# Reading an antibody interface with ribosomal protein S3

The starting design is an antibody Fv, a pair of heavy and light variable domains, and it has no reliably predicted way of sitting on its target, a sequence from 30S ribosomal protein S3.

Target: MDYFIVFVTTVTGLYFHWWLYVRIKRWMDRDLALSLAGQDQARRDYMLERLDEARRQGVKRRDLPRWLERTAADYPAS

Starting design: VH: QVQLVQSGAEVKKPGASVKVSCKAFGYTSTKSYIHWVRQAPGQGLEWVGWIYIKHGSARYAQKFQGRVTMTRDTSISTAYMELSRLRSDDTAVYYCARAAANSPTILDSWGQGTMVTVSS VL: DIQMTQSPSSVSASVGDRVTIACQASQYISYFLNWYQQRPGKAPQLLIYAASRLQSGVPSRFSGSGSGTDFTLTINSLQPEDFATYYCQQTYQTPYTFGGGTKLEIK

Structure prediction before any mutation:
Amino acid sequence: MDYFIVFVTTVTGLYFHWWLYVRIKRWMDRDLALSLAGQDQARRDYMLERLDEARRQGVKRRDLPRWLERTAADYPAS
Amino acid sequence: QVQLVQSGAEVKKPGASVKVSCKAFGYTSTKSYIHWVRQAPGQGLEWVGWIYIKHGSARYAQKFQGRVTMTRDTSISTAYMELSRLRSDDTAVYYCARAAANSPTILDSWGQGTMVTVSS
Amino acid sequence: DIQMTQSPSSVSASVGDRVTIACQASQYISYFLNWYQQRPGKAPQLLIYAASRLQSGVPSRFSGSGSGTDFTLTINSLQPEDFATYYCQQTYQTPYTFGGGTKLEIK
């Protein structure tokens, strides 16, 4: 019984920290995309869609910052 | 699911302008990107530009900057590409293509193409 | 601009053959590459996106691989309807350039 309780508690804690880590990374990536887009709503829409496209297609997170900078240049602010 | 129907073939003289239309049927999203791609006879595909339908914002390849204008009319679900100061080397089939939902650059629906012939 | 180089420019093959088409980018483009099929007299159709992901409705005999600058399209067990021209397109940055095309002909 004690081994079961320790196991469940440990797995739950690991899952929560993993879940939180993923959420923070996604938030940082979205914040970067939006900071590059500025205040133009069309440009913000474009940047978020390109970011989501990259995530769905499995682009490595390490490639995202440089790519987001270039992507912003492809859609000039109005 | 989405069908794109383009306007009919056009024959123009050098120096004229042409405006090609692309009407969407089965459309389910206002956040659409329409790309324009051309293909000269016997040649490959060449990207011309794209327009974001919701805001009407457009981006053109540098080769066409200053000669091409992309517009849309959201009330009739139609995108337009106008190319001015036509030359004989602008003779091509012009395609419109719609990007997949939430994917600005994945062109999953294509129009049938519009032949534009520029002859002297 | 990013130049996309396809090779070979044409290939002859028989029904049932395995064909590999290459596409090389002039600079790093990560996984931002699409493959299209264009049958004679028809508009292009999307086959592969994100270098390796198969578009809905495309037969499983098509597959894509590669990243960075070197990409391949592989067609296993060619069928009569696969004789067409194939184009790669980079979607990393504008202008979203296409390769020169590879014409697949019946032997």

Every structure and binding outcome here comes from computation, not experiment. Each design is compared with the current lead, the best design so far. Residues are numbered sequentially along each chain, without an antibody numbering scheme, and the antibody's are marked heavy or light.

## 1. Light Y92I

Problem: How is the light Y92I variant predicted to bind compared with the starting design?

Solution: More weakly, by prediction. The edit replaces an aromatic ring in CDR-L3 with a smaller, branched side chain. Neither version has a dependable placement, so contacts cannot explain the loss. The start remains the current lead.

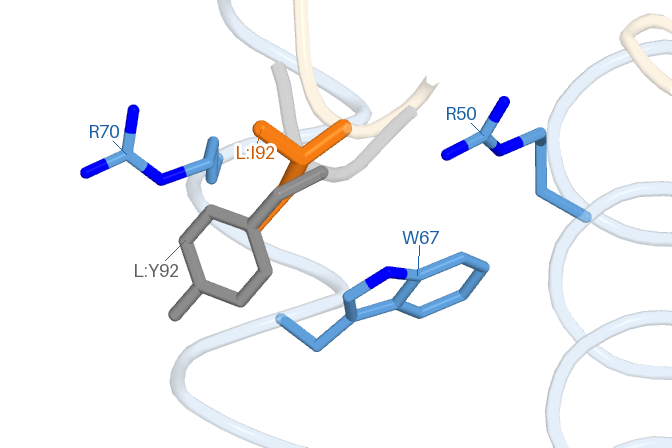
Light Y92I with target R50, W67 and R70, showing the old side chain in gray, the new in orange and the target's residues in blue. In every panel, a dashed line is a polar contact in that particular model; a bond that most other predictions lack is treated as absent in the text.

## 2. Light T94Y

Problem: What is the net effect of light T94Y on modelled binding?

Solution: Essentially none is predicted. The new CDR-L3 tyrosine rests against target D74 and hydrogen-bonds to it through the backbone, a bond that needs no ring. The edit is not kept.

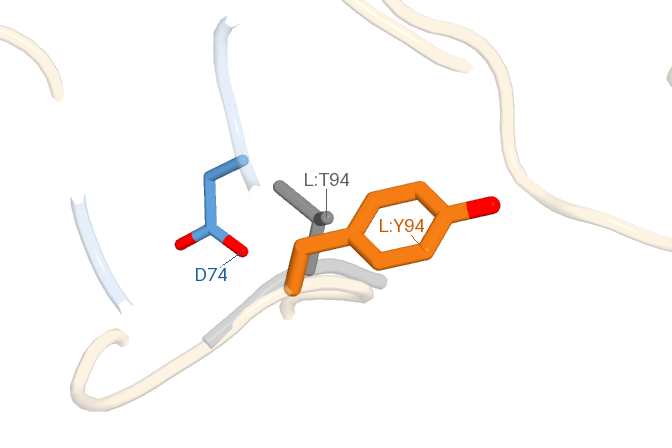
Light T94Y with target D74.

## 3. Light S30D/Y92R

Problem: Does light S30D/Y92R weaken predicted binding?

Solution: Yes, it does. The edits put a negative charge in CDR-L1 and a positive one in CDR-L3. The antibody's placement stays uncertain, neither edit can be blamed alone, and both are dropped.

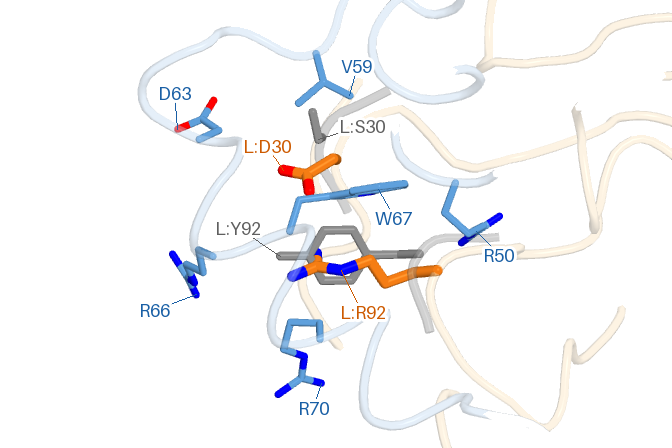
Light S30D/Y92R with target R50, V59, D63, R66, W67 and R70.

## 4. Heavy S103D/P104D

Problem: Does heavy S103D/P104D make this a better predicted binder?

Solution: No, a worse one. CDR-H3 gains adjacent negative charges and loses a proline that restricts its backbone. Either could matter, but there are no trustworthy contacts to consult. The current lead stands.

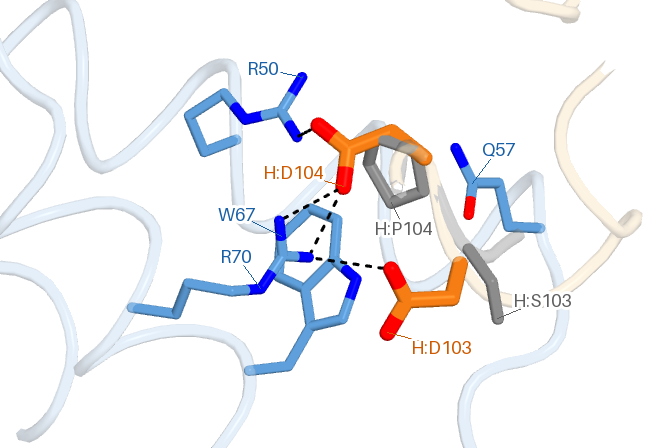
Heavy S103D/P104D with target R50, Q57, W67 and R70, the old binder overlaid on the new pose.

## 5. Heavy N102E/I106R

Problem: How does the heavy N102E/I106R variant compare with the current lead?

Solution: It is predicted to bind more weakly. Opposite charges replace an amide and a hydrophobic side chain in CDR-H3. With no settled structure before or after, the cause stays open, and the pair is discarded.

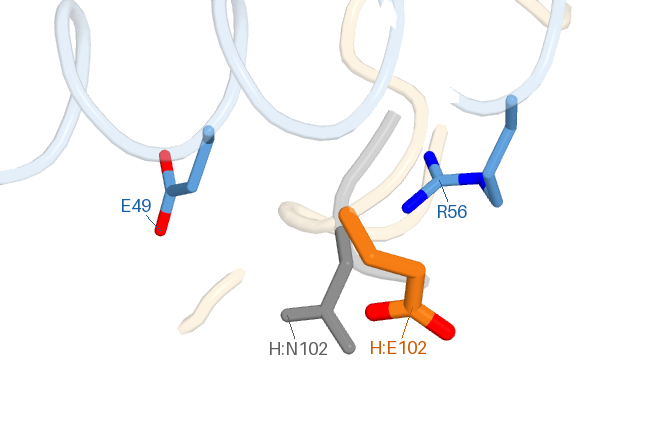
Heavy N102E with target E49 and R56.

## 6. Heavy Y52Q

Problem: What is the net effect when the current lead takes on heavy Y52Q?

Solution: A large gain in predicted binding. The antibody now has a credible placement. In CDR-H2, heavy Q52 lies against target A42 and hydrogen-bonds to its backbone and to target Y75.

Glutamine carries an amide that can both donate and accept hydrogen bonds, on a flexible stem. It plausibly bridges these parts of the target in a way a bulky ring cannot. This design becomes the current lead.

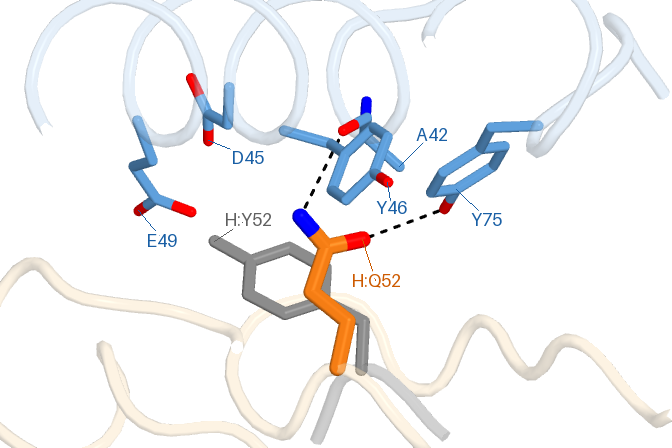
Heavy Y52Q with target A42, D45, Y46, E49 and Y75.

## 7. Heavy S57A

Problem: Is heavy S57A expected to weaken binding?

Solution: No, predicted binding looks unaffected. The CDR-H2 serine touches and hydrogen-bonds to target Y75, whereas alanine lacks the hydroxyl and only grazes target A42 and Y75. That bond appears dispensable, though the current lead keeps serine.

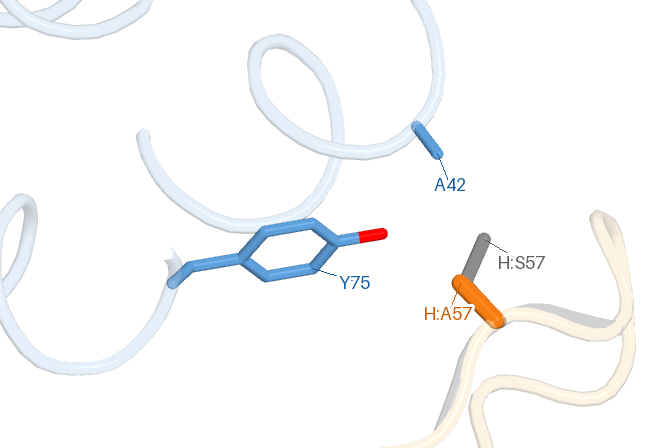
Heavy S57A with target A42 and Y75.

## 8. Light T94S

Problem: Does light T94S improve the predicted binder?

Solution: No, it is about the same. Serine keeps threonine's packing and backbone hydrogen bond with target D74. The side-chain bond goes, as does heavy R59's packing against target P76, apparently at little cost. Threonine stays.

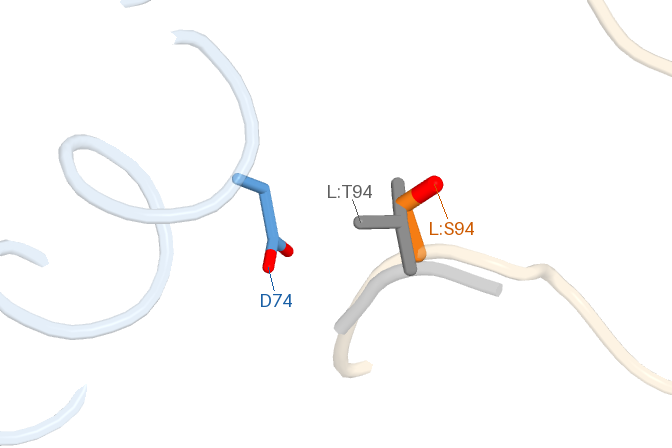
Light T94S with target D74.

## 9. Heavy N102D

Problem: How does the heavy N102D variant fare against the current lead?

Solution: It is predicted to bind about as well. Aspartate preserves this CDR-H3 position's backbone hydrogen bond to target R56, adding packing and a salt bridge. The cost of pulling water away from both charges may cancel their attraction. The edit is set aside.

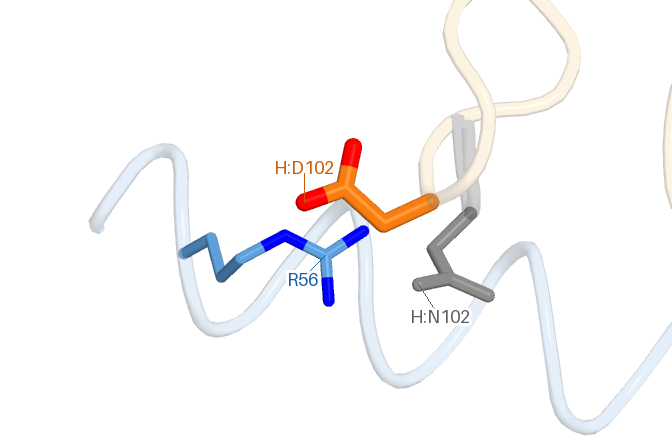
Heavy N102D with target R56.

## 10. Heavy S103G

Problem: What does heavy S103G do to computed binding overall?

Solution: It has no clear net effect. Serine sits against target E53 and hydrogen-bonds to target R56, while glycine hardly reaches either. Light R53 also stops packing against target Q57. These contacts seem to contribute little, and the current lead is unchanged.

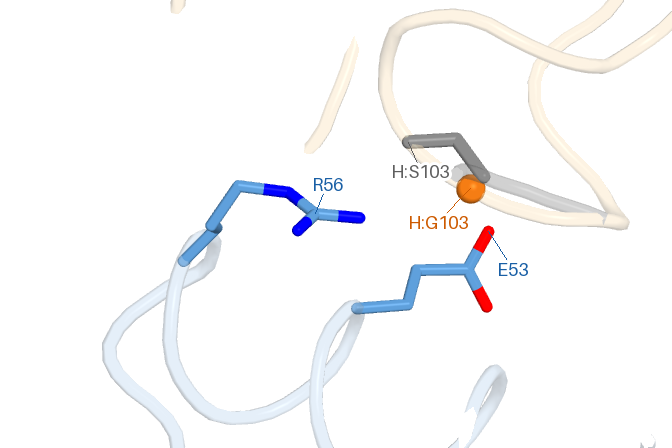
Heavy S103G with target E53 and R56.

## 11. Light Y31N

Problem: Does light Y31N weaken modelled binding?

Solution: No, it is predicted to strengthen it. The CDR-L1 tyrosine leans on target G58, in a loop, while asparagine hydrogen-bonds to the backbone of target Q57, at the end of a helix. A smaller side chain may simply fit this corner better, so the bond need not be the cause. The edit joins the current lead.

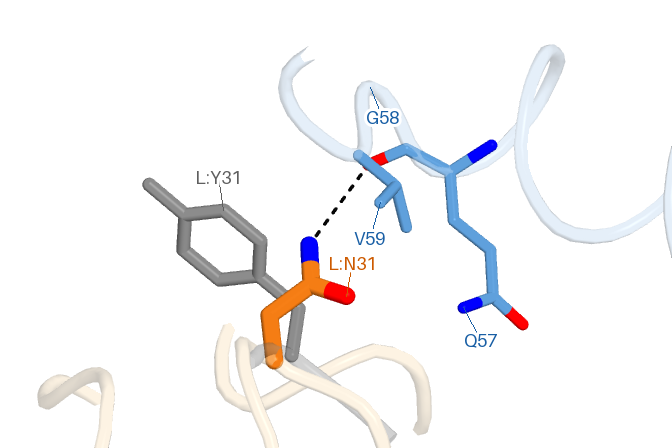
Light Y31N with target Q57, G58 and V59.

## 12. Heavy Q52V

Problem: Does heavy Q52V make a better predicted binder?

Solution: No, a far worse one. Valine cannot make glutamine's side-chain hydrogen bonds to target A42 and Y75, and meets target P76 instead.

Its neighbours change partners too. Heavy W50 and S57 pick up target P76, and heavy R59 bonds to the backbone of target A73. Meanwhile heavy Y33, W50 and H55 lose their packing against target E49, Y75 and Q41, respectively. Glutamine seems to hold this whole patch in register, and it stays.

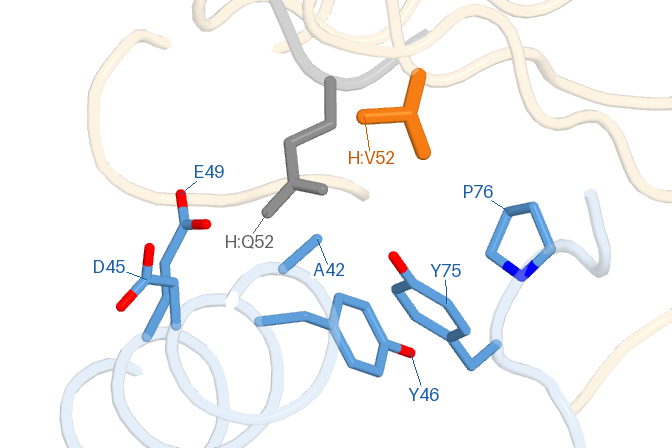
Heavy Q52V with target A42, D45, Y46, E49, Y75 and P76.

## 13. Light S30L/Q93S

Problem: How does the light S30L/Q93S variant compare with the current lead?

Solution: It is predicted to bind more tightly. Light S30 only brushes target V59 and D63, but the larger leucine settles against D63. Light S93 retains glutamine's hydrogen bond to target R70 and adds close contact with it.

Light Y28 gives up its bond and packing with target D63, and light T94 its side-chain bond to target D74. Snugger packing may outweigh those losses, though neither edit can be credited alone. Both are carried forward.

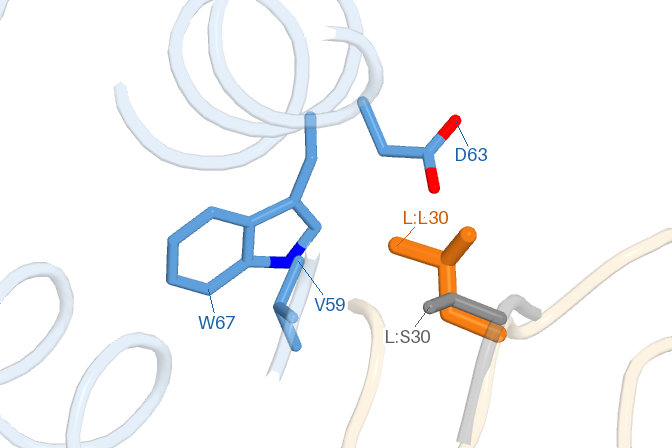
Light S30L with target V59, D63 and W67.

## 14. Light F32V

Problem: What is the net effect of light F32V?

Solution: A large loss in predicted binding. The CDR-L1 phenylalanine spans target A54, Q57, V59 and W67, of which valine reaches only W67. Light N31 and R53 lose hydrogen bonds to target Q57, and heavy R59 loses packing with target P76.

New contacts from heavy P104, heavy I106 and light Y92 to target Y46, E53 and R66, respectively, do not compensate. The ring probably fills a largely hydrophobic space too big for valine. The edit is rejected.

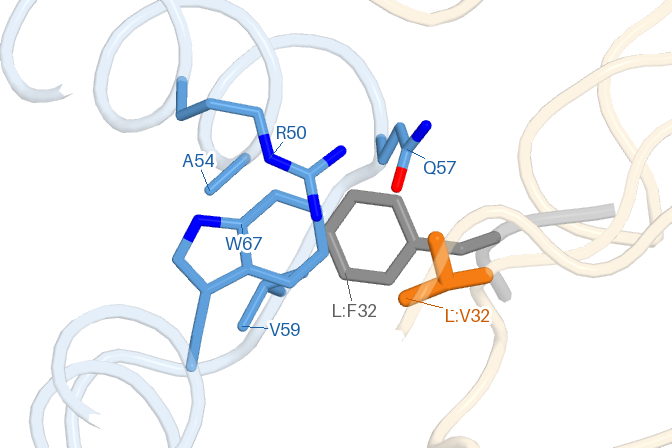
Light F32V with target R50, A54, Q57, V59 and W67.

## 15. Light N31Y/T94S

Problem: Does light N31Y/T94S weaken computed binding?

Solution: Yes, it does. Tyrosine trades asparagine's hydrogen bonds and packing with target Q57 for contact with target V59, while light S94 preserves the contacts with target D74. Designs 8 and 11 test these positions separately and point to tyrosine as the likely cause. Neither edit is kept.

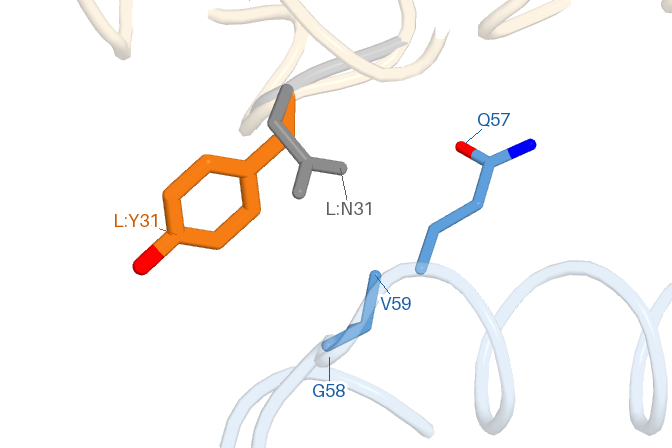
Light N31Y with target Q57, G58 and V59.

## 16. Light N31L

Problem: Is the antibody a better predicted binder with light N31L?

Solution: No, it is much the same. Leucine still touches target Q57 but makes no hydrogen bonds to it, and light F32 loses its contact with that residue. Since leucine and asparagine are similar in size, fit seems to matter more here than polarity. Asparagine remains.

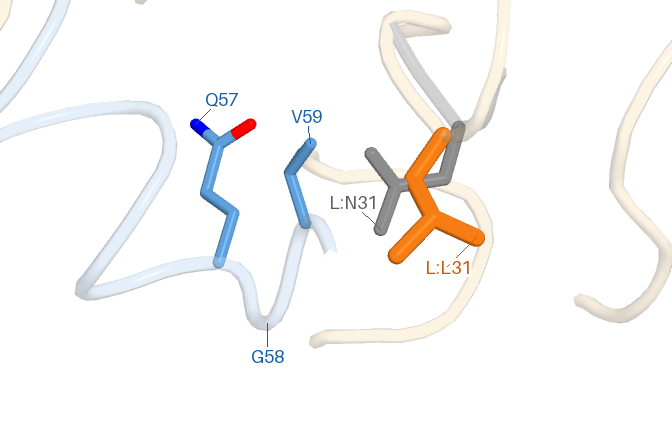
Light N31L with target Q57, G58 and V59.

## 17. Heavy S103L

Problem: How does the heavy S103L variant measure up to the current lead?

Solution: Its predicted binding is about equal. Leucine keeps the packing against target E53. The hydrogen bonds to target R56 from serine and from heavy N102's backbone disappear, while light T94 regains one to target D74. The position looks tolerant, and the edit is not adopted.

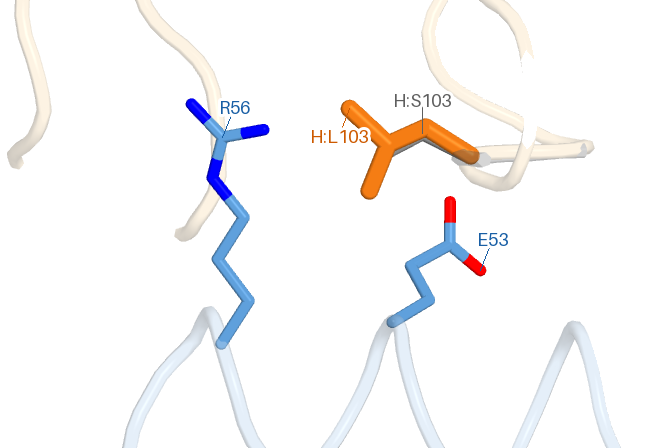
Heavy S103L with target E53 and R56.

## 18. Heavy R59N

Problem: What is the net effect of heavy R59N on predicted binding?

Solution: Little or none. The CDR-H2 arginine lies along target Y75 and P76 and bonds to the latter's backbone. The shorter asparagine bonds to the backbone of target D74 instead, apparently an even trade. The current lead stands.

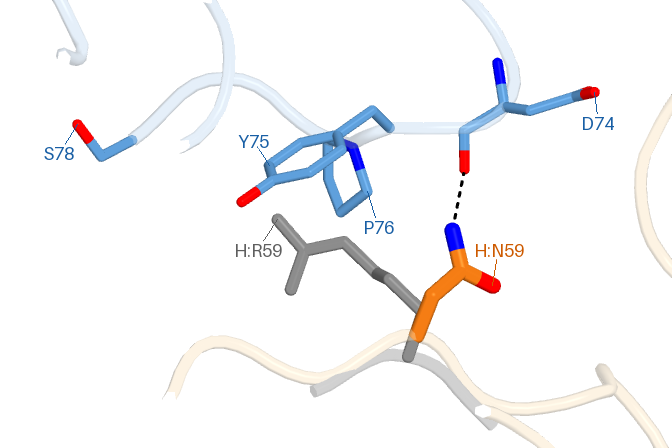
Heavy R59N with target D74, Y75, P76 and S78.

## The final design

The best design overall is design 13, carrying heavy Y52Q and light S30L/Y31N/Q93S. It is predicted to bind far better than the start, with moderate confidence in the modelled interface.

Final design: VH: QVQLVQSGAEVKKPGASVKVSCKAFGYTSTKSYIHWVRQAPGQGLEWVGWIQIKHGSARYAQKFQGRVTMTRDTSISTAYMELSRLRSDDTAVYYCARAAANSPTILDSWGQGTMVTVSS VL: DIQMTQSPSSVSASVGDRVTIACQASQYILNFLNWYQQRPGKAPQLLIYAASRLQSGVPSRFSGSGSGTDFTLTINSLQPEDFATYYCQQTYSTPYTFGGGTKLEIK

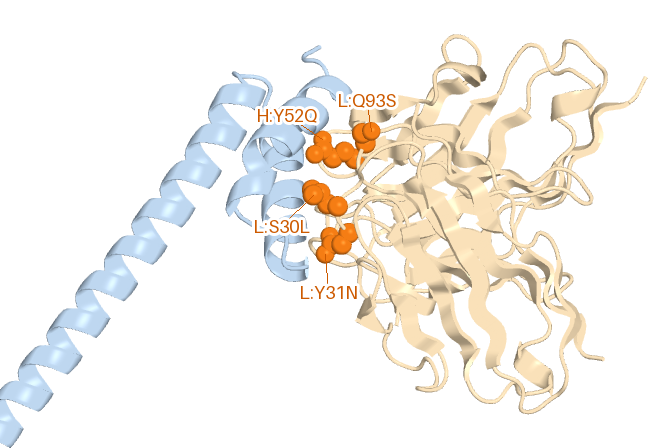
The whole final complex, with the target pale blue, the binder pale orange and side chains that differ from the start as orange spheres.

## What this target wants

On this mostly helical site, the predictions favor two anchors. Heavy position 52 does best with glutamine, whose amide links target A42 and Y75. Light position 32 favors a broad phenylalanine ring against target A54, Q57, V59 and W67. Nearby, they favor a medium-sized asparagine or leucine at light 31, and the pairing of light L30 with light S93.

Other modelled contacts surround these anchors, though no edit tests them individually. Heavy Y33 and W50 bring aromatic rings to target Y46, heavy K54 forms a salt bridge with target D45, and heavy P104 and T105 meet target R50 and E53. Heavy positions 57, 59, 102 and 103 and light 94 tolerate the single edits tried, so an extra hydrogen bond or salt bridge is no promise of improvement.

The predictions disfavor valine at either anchor and tyrosine at heavy 52 or light 31. They also count against isoleucine at light 92 and the paired charged edits, although those results come from designs with uncertain placement. Above all, they favor side chains sized to their site, with a polar bridge at heavy 52 and aromatic packing at light 32.